The surface this binder covered lies mostly near the N-terminus of its target, a DUF2267 domain-containing protein from Carbonactinospora thermoautotrophica. It is a largely helical patch, with exposed aromatic rings among charged and polar side chains. Every structure and binding outcome described here came from computation, not experiment.

The target sequence: MEYFDFVQRVARRTGLDFDSAEGVAVATLRTLADRLSPQEARQLLAQLPGELRGSVPVTRGVNPLDPQAFVCQVAETEHADRETAREHVQAVFTVVRETVSESEMAEVFEALGQEWTDLLGWRAKPHLG

The starting binder, 92 residues long: MIEEAERYVGIIERLLERAVRLVMRGDPGENEEIRRTLREIMMYINRVVAILEELEGDEEVRPRIERIKKSLMRLFRIWKAVRRRLDARERQ

Predicted structure:
């Protein structure tokens, strides 16, 4: 997926203009890169458009944000309320899911954990519960 | 609809050339005009984006759509550079 298409899909899902949609994408991806290990972040970013890679530094530490703390950090970065940031996070993750391979997305989900199901809109596949 | 998007790209180019000229002059009295021009450019960018969404999947105009996307990304990078220079100046 090219950079234009990525930003356009975020803009469509959020109702934001193109510049604001880019900012939302970068803020969310920076927070995600901070939440993942450096290796996990590099693997994810390798499947995203190159312009996003240049805007998202890979840190050496892992910030163990839970879903609520993640949304709070994005909200602070955007100067937005938490519910707005939550919608932005959901939109960006949806576009990431459309961009990266199924195996890469599975690795990201595994790194984040089951507690992220409600935020990301995923339904964990029932395994004979 | 594709002809309209191509026309808007032309308008964006012309407005951006003006914004670049103004920011390079470095006259603080022109800062508000530069910001107004940047907002107008973004309005046209969003119109082009909307048109390209409606044309998604139209095989007949696909090469023109791809050319427009490349042009918009180039112009958007310049747009951000102008805004960045203006922001830096206003902090001084």
């Amino acid at each position: 997926m090219e950079y234009f298409d990525f930003v356009q899909r975020v803009a469509r899902r959020t109702g934001l203009d193109f510049d604001s949609a880019e900012g939302v994408a970068v803020a969310t991806l920076r927070t995600l890169a901070d939440r993942l290990s450096p290796q996990e972040a590099r693997q994810l970013l390798a499947q995203l458009p190159g312009e996003l890679r240049g805007s998202v530094p890979v840190t050496r530490g892992v910030n163990p944000l839970d879903p609520q703390a993640f949304v709070c950090q994005v909200a602070e970065t955007e100067h937005a309320d938490r519910e707005t940031a939550r919608e932005h996070v959901q939109a960006v993750f949806t576009v990431v899911r459309e961009t990266v391979s199924e195996s890469e997305m599975a690795e990201v989900f595994e790194a984040l954990g089951q507690e992220w199901t409600d935020l990301l809109g995923w339904r964990a596949k029932p395994h004979l519960g | 609809m594709i002809e309209e998007a191509e026309r808007y790209v032309g308008i964006i180019e012309r407005l951006l050339e003006r914004a670049v000229r103004l920011v390079m002059r470095g006259d603080p009295g022109e800062n508000e005009e530069i910001r107004r021009t940047l907002r107008e450019i973004m309005m046209y960018i969003n119109r082009v984006v909307a048109i390209l969404e409606e044309l998604e999947g139209d095989e007949e105009v696909r090469p023109r759509i791809e050319r427009i996307k490349k042009s918009l990304m180039r112009l958007f990078r310049i747009w951000k550079a102008v805004r960045r220079r203006l922001d830096a100046r206003e902090r001084q």

The binder's second helix, including V49 and E53, lay against the target's F4, Q8, R12, D17 and F18. Its third helix also touched both phenylalanines, and offered K69, R77, K80 and R83 to the target's D5, E51, E22 and D19, respectively. Each round mutated the working design, the best binder up to that point. Below, target residues are those numbered 22 or lower, plus E51; all others belong to the binder.

The model suggested that the first round, V49I+E53D, left affinity far lower than before. In the second helix, isoleucine kept valine's contacts with the target's F4 and F18 but lost Q8. The shorter aspartate still paired with R12 and hydrogen-bonded to Q8. Extra bulk at 49 may have disturbed the fit, and the starting binder stayed.

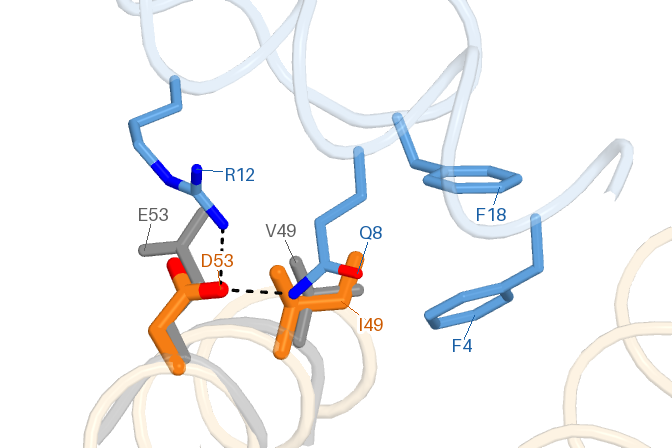
V49I+E53D beside the target's F4, Q8, R12 and F18, with old side chains in gray, new ones in orange and target residues in blue. Only one of the repeated predictions is pictured each time, with dashes for its possible hydrogen bonds; a bond that most other predictions lack is treated as absent in the text.

Carrying N46D+E59P+F76Y, the binder was predicted to bind more strongly, and it became the working design. In the third helix, tyrosine preserved the ring's contacts with the target's F18, D19 and E22, and added a hydrogen bond to D19, plausibly through its hydroxyl. D46, like the asparagine, touched D17 and hydrogen-bonded to the backbone of F18. Position 59 stayed off the interface.

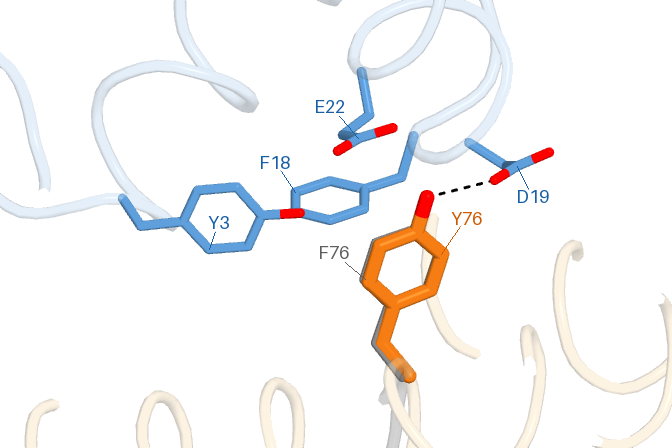
F76Y with the target's Y3, F18, D19 and E22.

Next came V49A+L72A, which raised predicted affinity and was carried forward. Both alanines still touched the target's F4, though A49 let go of F18. Elsewhere, Y76 gained a hydrogen bond to E22, and the loop residue E56 paired with R9. Smaller side chains may have let the helices settle better around F4.

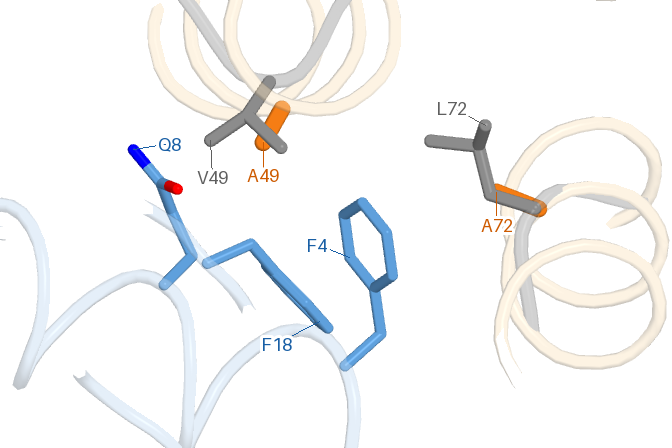
V49A+L72A with the target's F4, Q8 and F18.

With K69R+K80R, the binder performed about like the working design in the model and was not kept. These third-helix positions held their salt bridges to the target's D5 and E22, and R69 also reached E2. Either positive side chain seemed to serve.

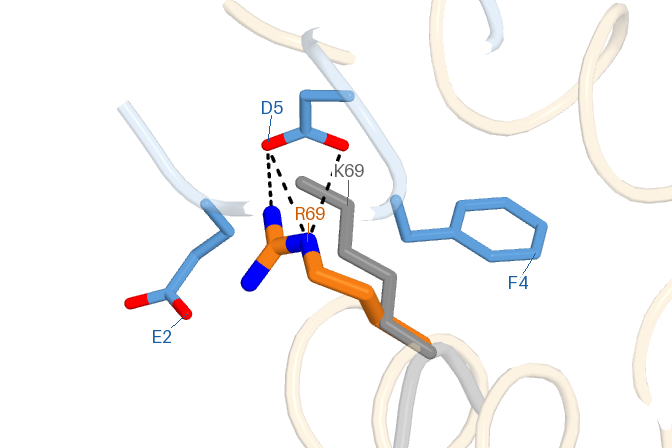
K69R with the target's E2, F4 and D5.

Round five, A49I+K80D, left modelled affinity far lower. No reliable bound arrangement emerged, so the new contacts were unknown. Isoleucine may have crowded alanine's spot by the target's F4 and Q8, while aspartate put a negative charge where lysine had paired with E22.

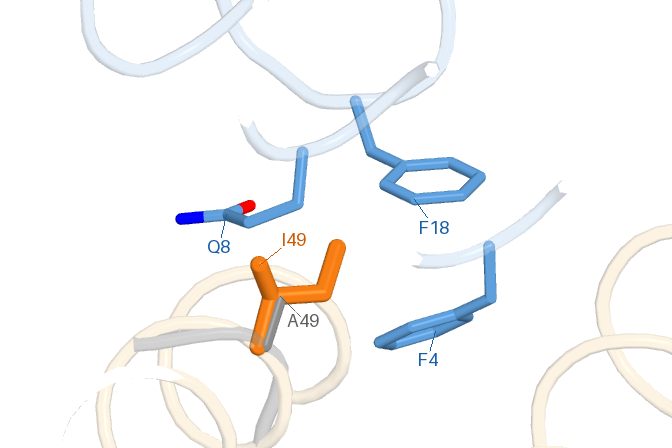
A49I, with the variant laid onto the earlier design's pose, beside the target's F4, Q8 and F18.

With D46R+A49V+Y76F, the binder was expected to be much weaker. Arginine only grazed the target's D17 and lost the hydrogen bond to the F18 backbone. Phenylalanine kept its packing but could not hydrogen-bond to D19 or E22. V49 regained contact with F18, which did not rescue the combination.

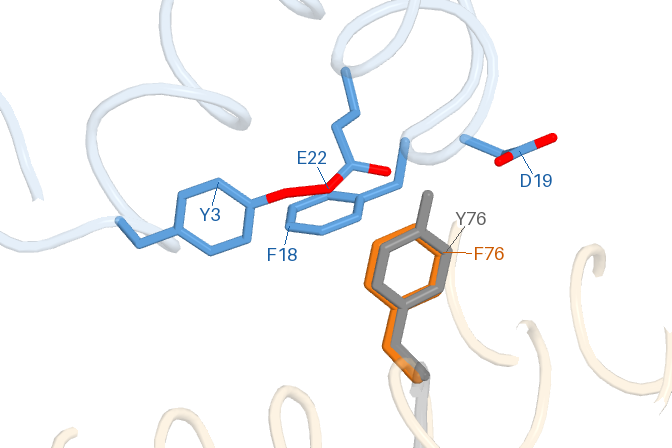
Y76F with the target's Y3, F18, D19 and E22.

Then came A50T+E53R+Y76A, and computed affinity fell sharply. The binder took a different pose, with none of these positions in steady contact. A50 had only brushed the target's Q8, but E53R turned a partner of R12 into a like charge, and Y76A removed the ring against F18. Either could have unsettled the interface.

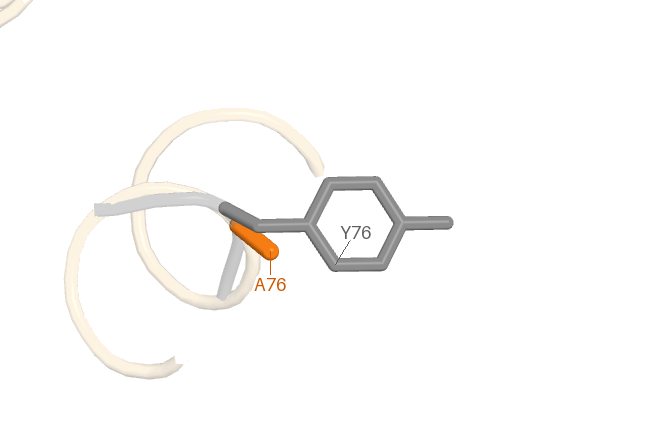
Y76A, with the old binder laid onto the new pose and no target residue close enough to draw.

K80Y+R83E greatly underperformed the working design in the prediction. The pose changed again, and the salt bridges from these positions to the target's E22 and D19 vanished. Removing positive charges and adding a negative one probably suited this acidic patch poorly.

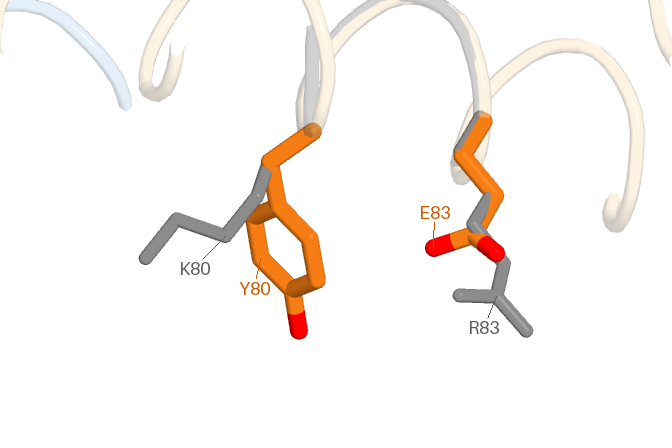
K80Y+R83E, with the old binder laid onto the new pose and no target residue near enough to show.

The model suggested that D46E+E53D+E56M left affinity far lower. E46 kept the backbone hydrogen bond, but its longer side chain brought a negative charge close to the target's D17. D53 held R12 and lost Q8, while methionine gave up the loop's salt bridge and scarcely reached R9.

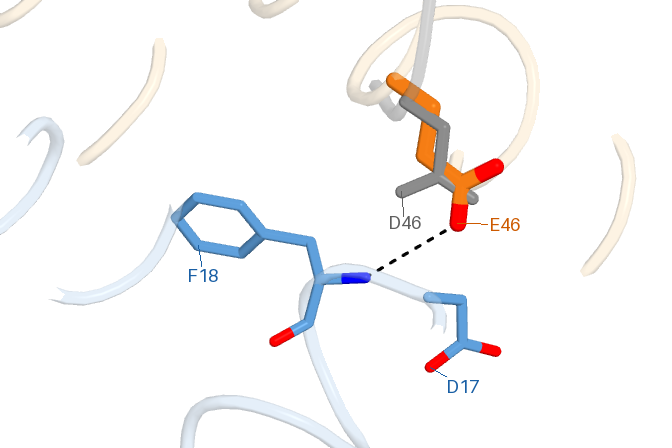
D46E with the target's D17 and F18.

Carrying R35H+I65R+E66Q, the binder was predicted to be stronger, and it became the working design. In the third helix, I65 had made no steady contact, whereas arginine formed a salt bridge with the target's D5. Glutamine replaced a like charge near E2 with a hydrogen bond, and K69 paired with E2 too. Position 35 stayed out of contact. Better charge matching was the likely explanation, though no mutation was tested alone.

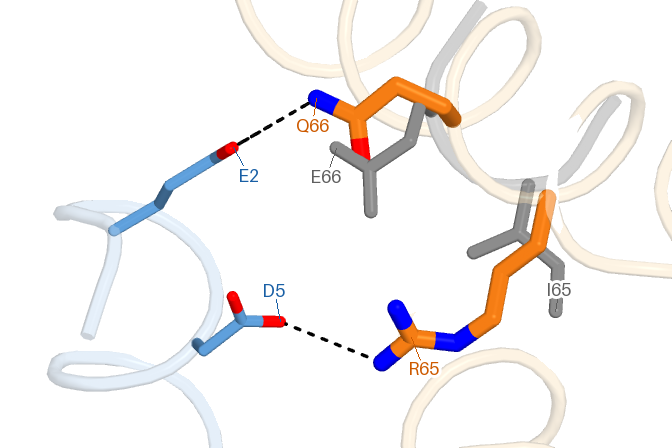
I65R+E66Q with the target's E2 and D5.

Round eleven brought E53D+Q66D+M73I, which lowered predicted affinity. D53 kept its salt bridge to the target's R12 but lost the hydrogen bond to Q8. D66 no longer engaged E2, and R65 parted from D5, perhaps because acid had returned to an acidic neighborhood. I73 touched Y3 and F4, as methionine had.

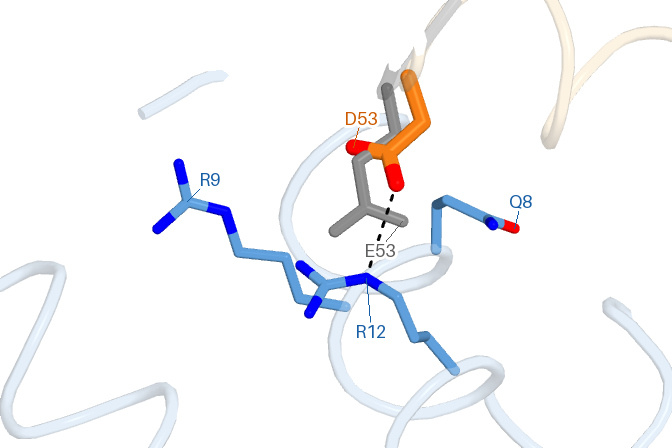
E53D with the target's Q8, R9 and R12.

M42Q+E53G performed about like the working design in the model, and was set aside. In the second helix, glutamine traded methionine's packing on the target's D17, F18 and D19 for a hydrogen bond to D17. Glycine lost the glutamate's contacts, but its backbone hydrogen-bonded to R12. That salt bridge was apparently dispensable here, so lost E53 contacts alone were a doubtful explanation for earlier declines.

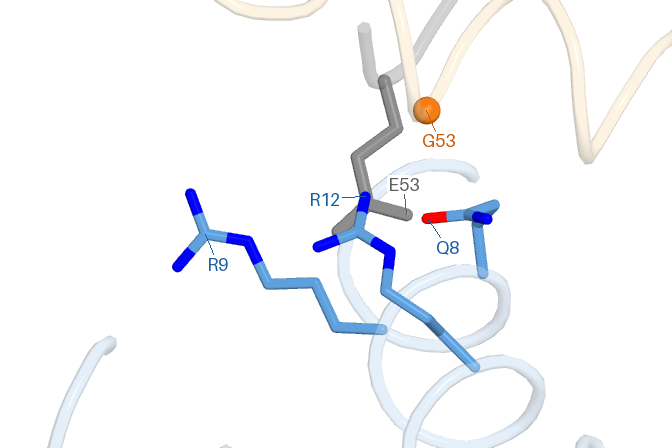
E53G with the target's Q8, R9 and R12.

L52W+Y76R+R83K left computed affinity far lower. The binder adopted another pose, and these positions lost their respective contacts with the target's F4, the patch around F18, and D19. Tryptophan may have been too large, or arginine a poor substitute for a ring; the effects could not be separated.

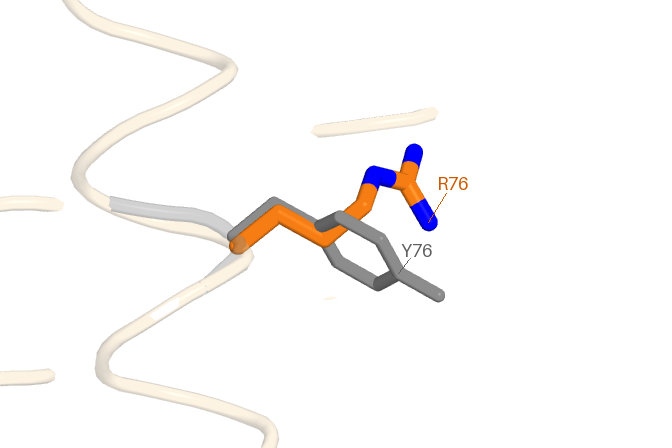
Y76R, with the old binder laid onto the new pose and no target residue within drawing range.

With D46N+L52N+Y76F, predicted binding was about the same, and the working design stayed. N46 preserved the hydrogen bond to the target's F18 backbone, while N52 still touched F4 and added a hydrogen bond to D5. F76 kept its packing without tyrosine's hydrogen bonds, and R65 and Q66 lost their partners. The hydroxyl thus seemed optional in this combination, perhaps offset by N52.

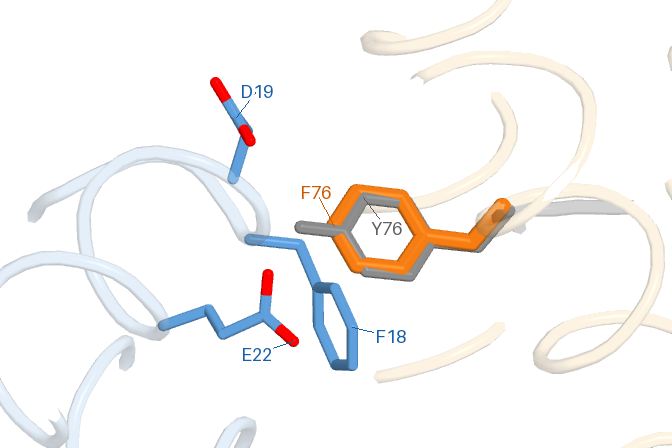
Y76F with the target's F18, D19 and E22.

Next was D46E+Q66H+Y76F, and modelled affinity dropped steeply. E46 again brought its charge near the target's D17, histidine barely reached E2, and F76 exchanged contact with D19 for Y3. The R65 bridge to D5 also went. Since Y76F had just been tolerated, suspicion fell more on the other mutations or the combination.

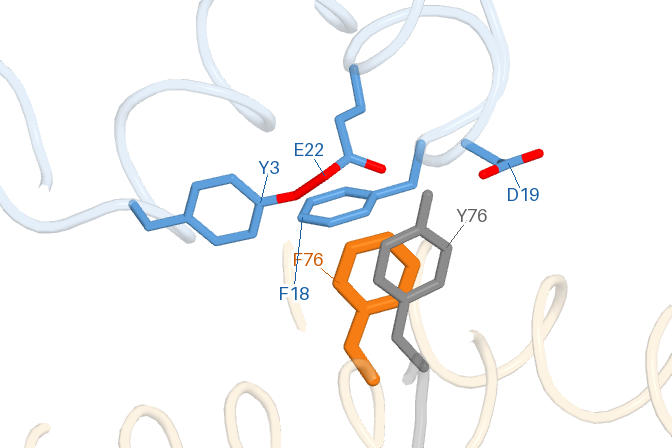
Y76F with the target's Y3, F18, D19 and E22.

A49S+E56T+M73L fell far short of the working design in the prediction. Serine hydrogen-bonded to the target's Q8 but lost F18, which alanine had by then regained, and E53 lost its own hydrogen bond to Q8. T56 gave up R9, and L73 kept Y3 but left F4. The new polar bonds apparently did not repay the lost packing and charge pairing.

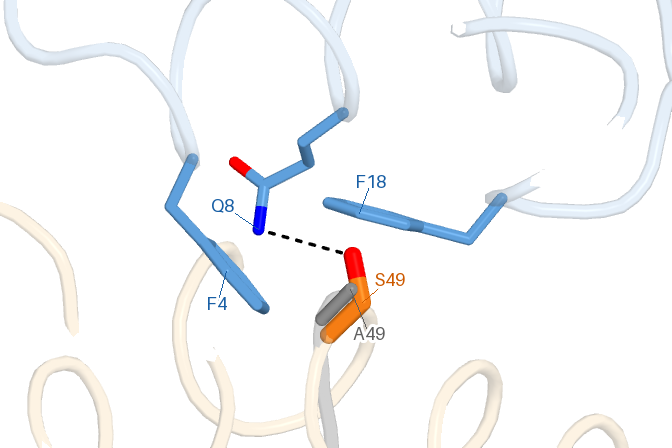
A49S with the target's F4, Q8 and F18.

The model suggested that M42R+Y76Q+W79Y left affinity much lower. All of these positions had touched the target's D19, and M42 and Y76 had also covered F18. In the altered pose, none held a steady contact. Losing so much nonpolar surface around F18 was a plausible cause.

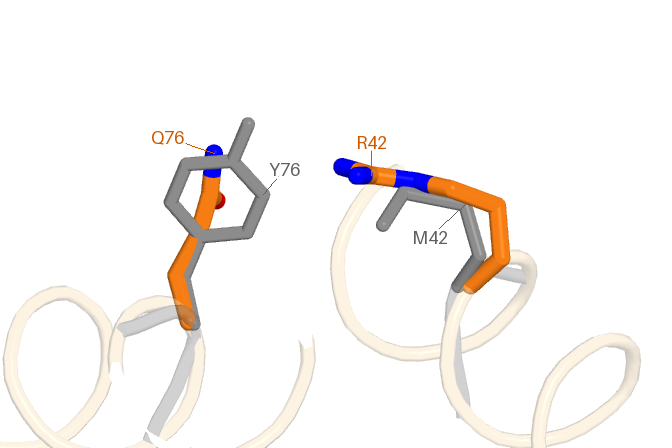
M42R+Y76Q, with the old binder laid onto the new pose and no target residue close enough to draw.

Carrying Q66R+W79Y, the binder was expected to be far weaker. Arginine lost glutamine's hydrogen bond to the target's E2 and formed no salt bridge, despite its complementary charge. The smaller ring at 79 only skimmed D19. Elsewhere, D46 sat close to the like-charged D17, and Y76 lost its hydrogen bond to E22, suggesting a subtly shifted fit.

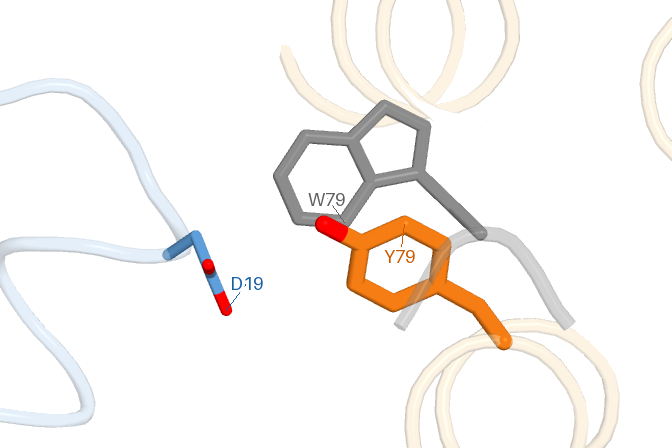
W79Y with the target's D19.

The best design overall was therefore the one from round ten, carrying R35H+N46D+V49A+E59P+I65R+E66Q+L72A+F76Y. Its interface was confidently modelled, and it was predicted to bind far better than the starting binder.

The final sequence: MIEEAERYVGIIERLLERAVRLVMRGDPGENEEIHRTLREIMMYIDRVAAILEELEGDPEVRPRRQRIKKSAMRLYRIWKAVRRRLDARERQ

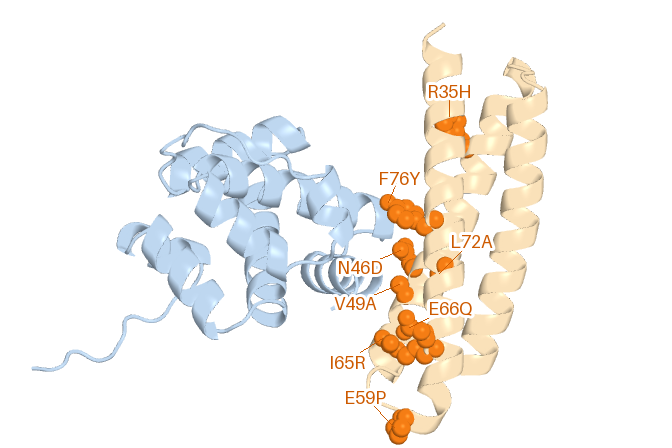
The whole final complex, with the target in pale blue, the binder in pale orange and side chains that differ from the start as orange spheres.

Because mutations always came in groups, the preferences at single positions remain inferences. The predictions favor a close fit around the target's F4 and F18: alanine at binder positions 49 and 72, methionine at 73, and an aromatic ring at 76, where tyrosine can also hydrogen-bond to D19 and E22. They favor a short aspartate or asparagine at 46 to meet the F18 backbone, and tryptophan at 79 against D19.

Around that core, the predictions favor answering the target's acids with R65 and K69 near D5, neutral Q66 at E2, lysine or arginine at 80 for E22, and R83 for D19. R77 paired with E51 but was never varied. Glutamates at 53 and 56 suit R12 and R9, although 53, like 42 and 52, accepted a very different residue in one combination. The changes to avoid, on these predictions, are isoleucine at 49, longer side chains at 46, aspartate at 53, loss of the ring at 76, and negative charges facing the target's acidic patches.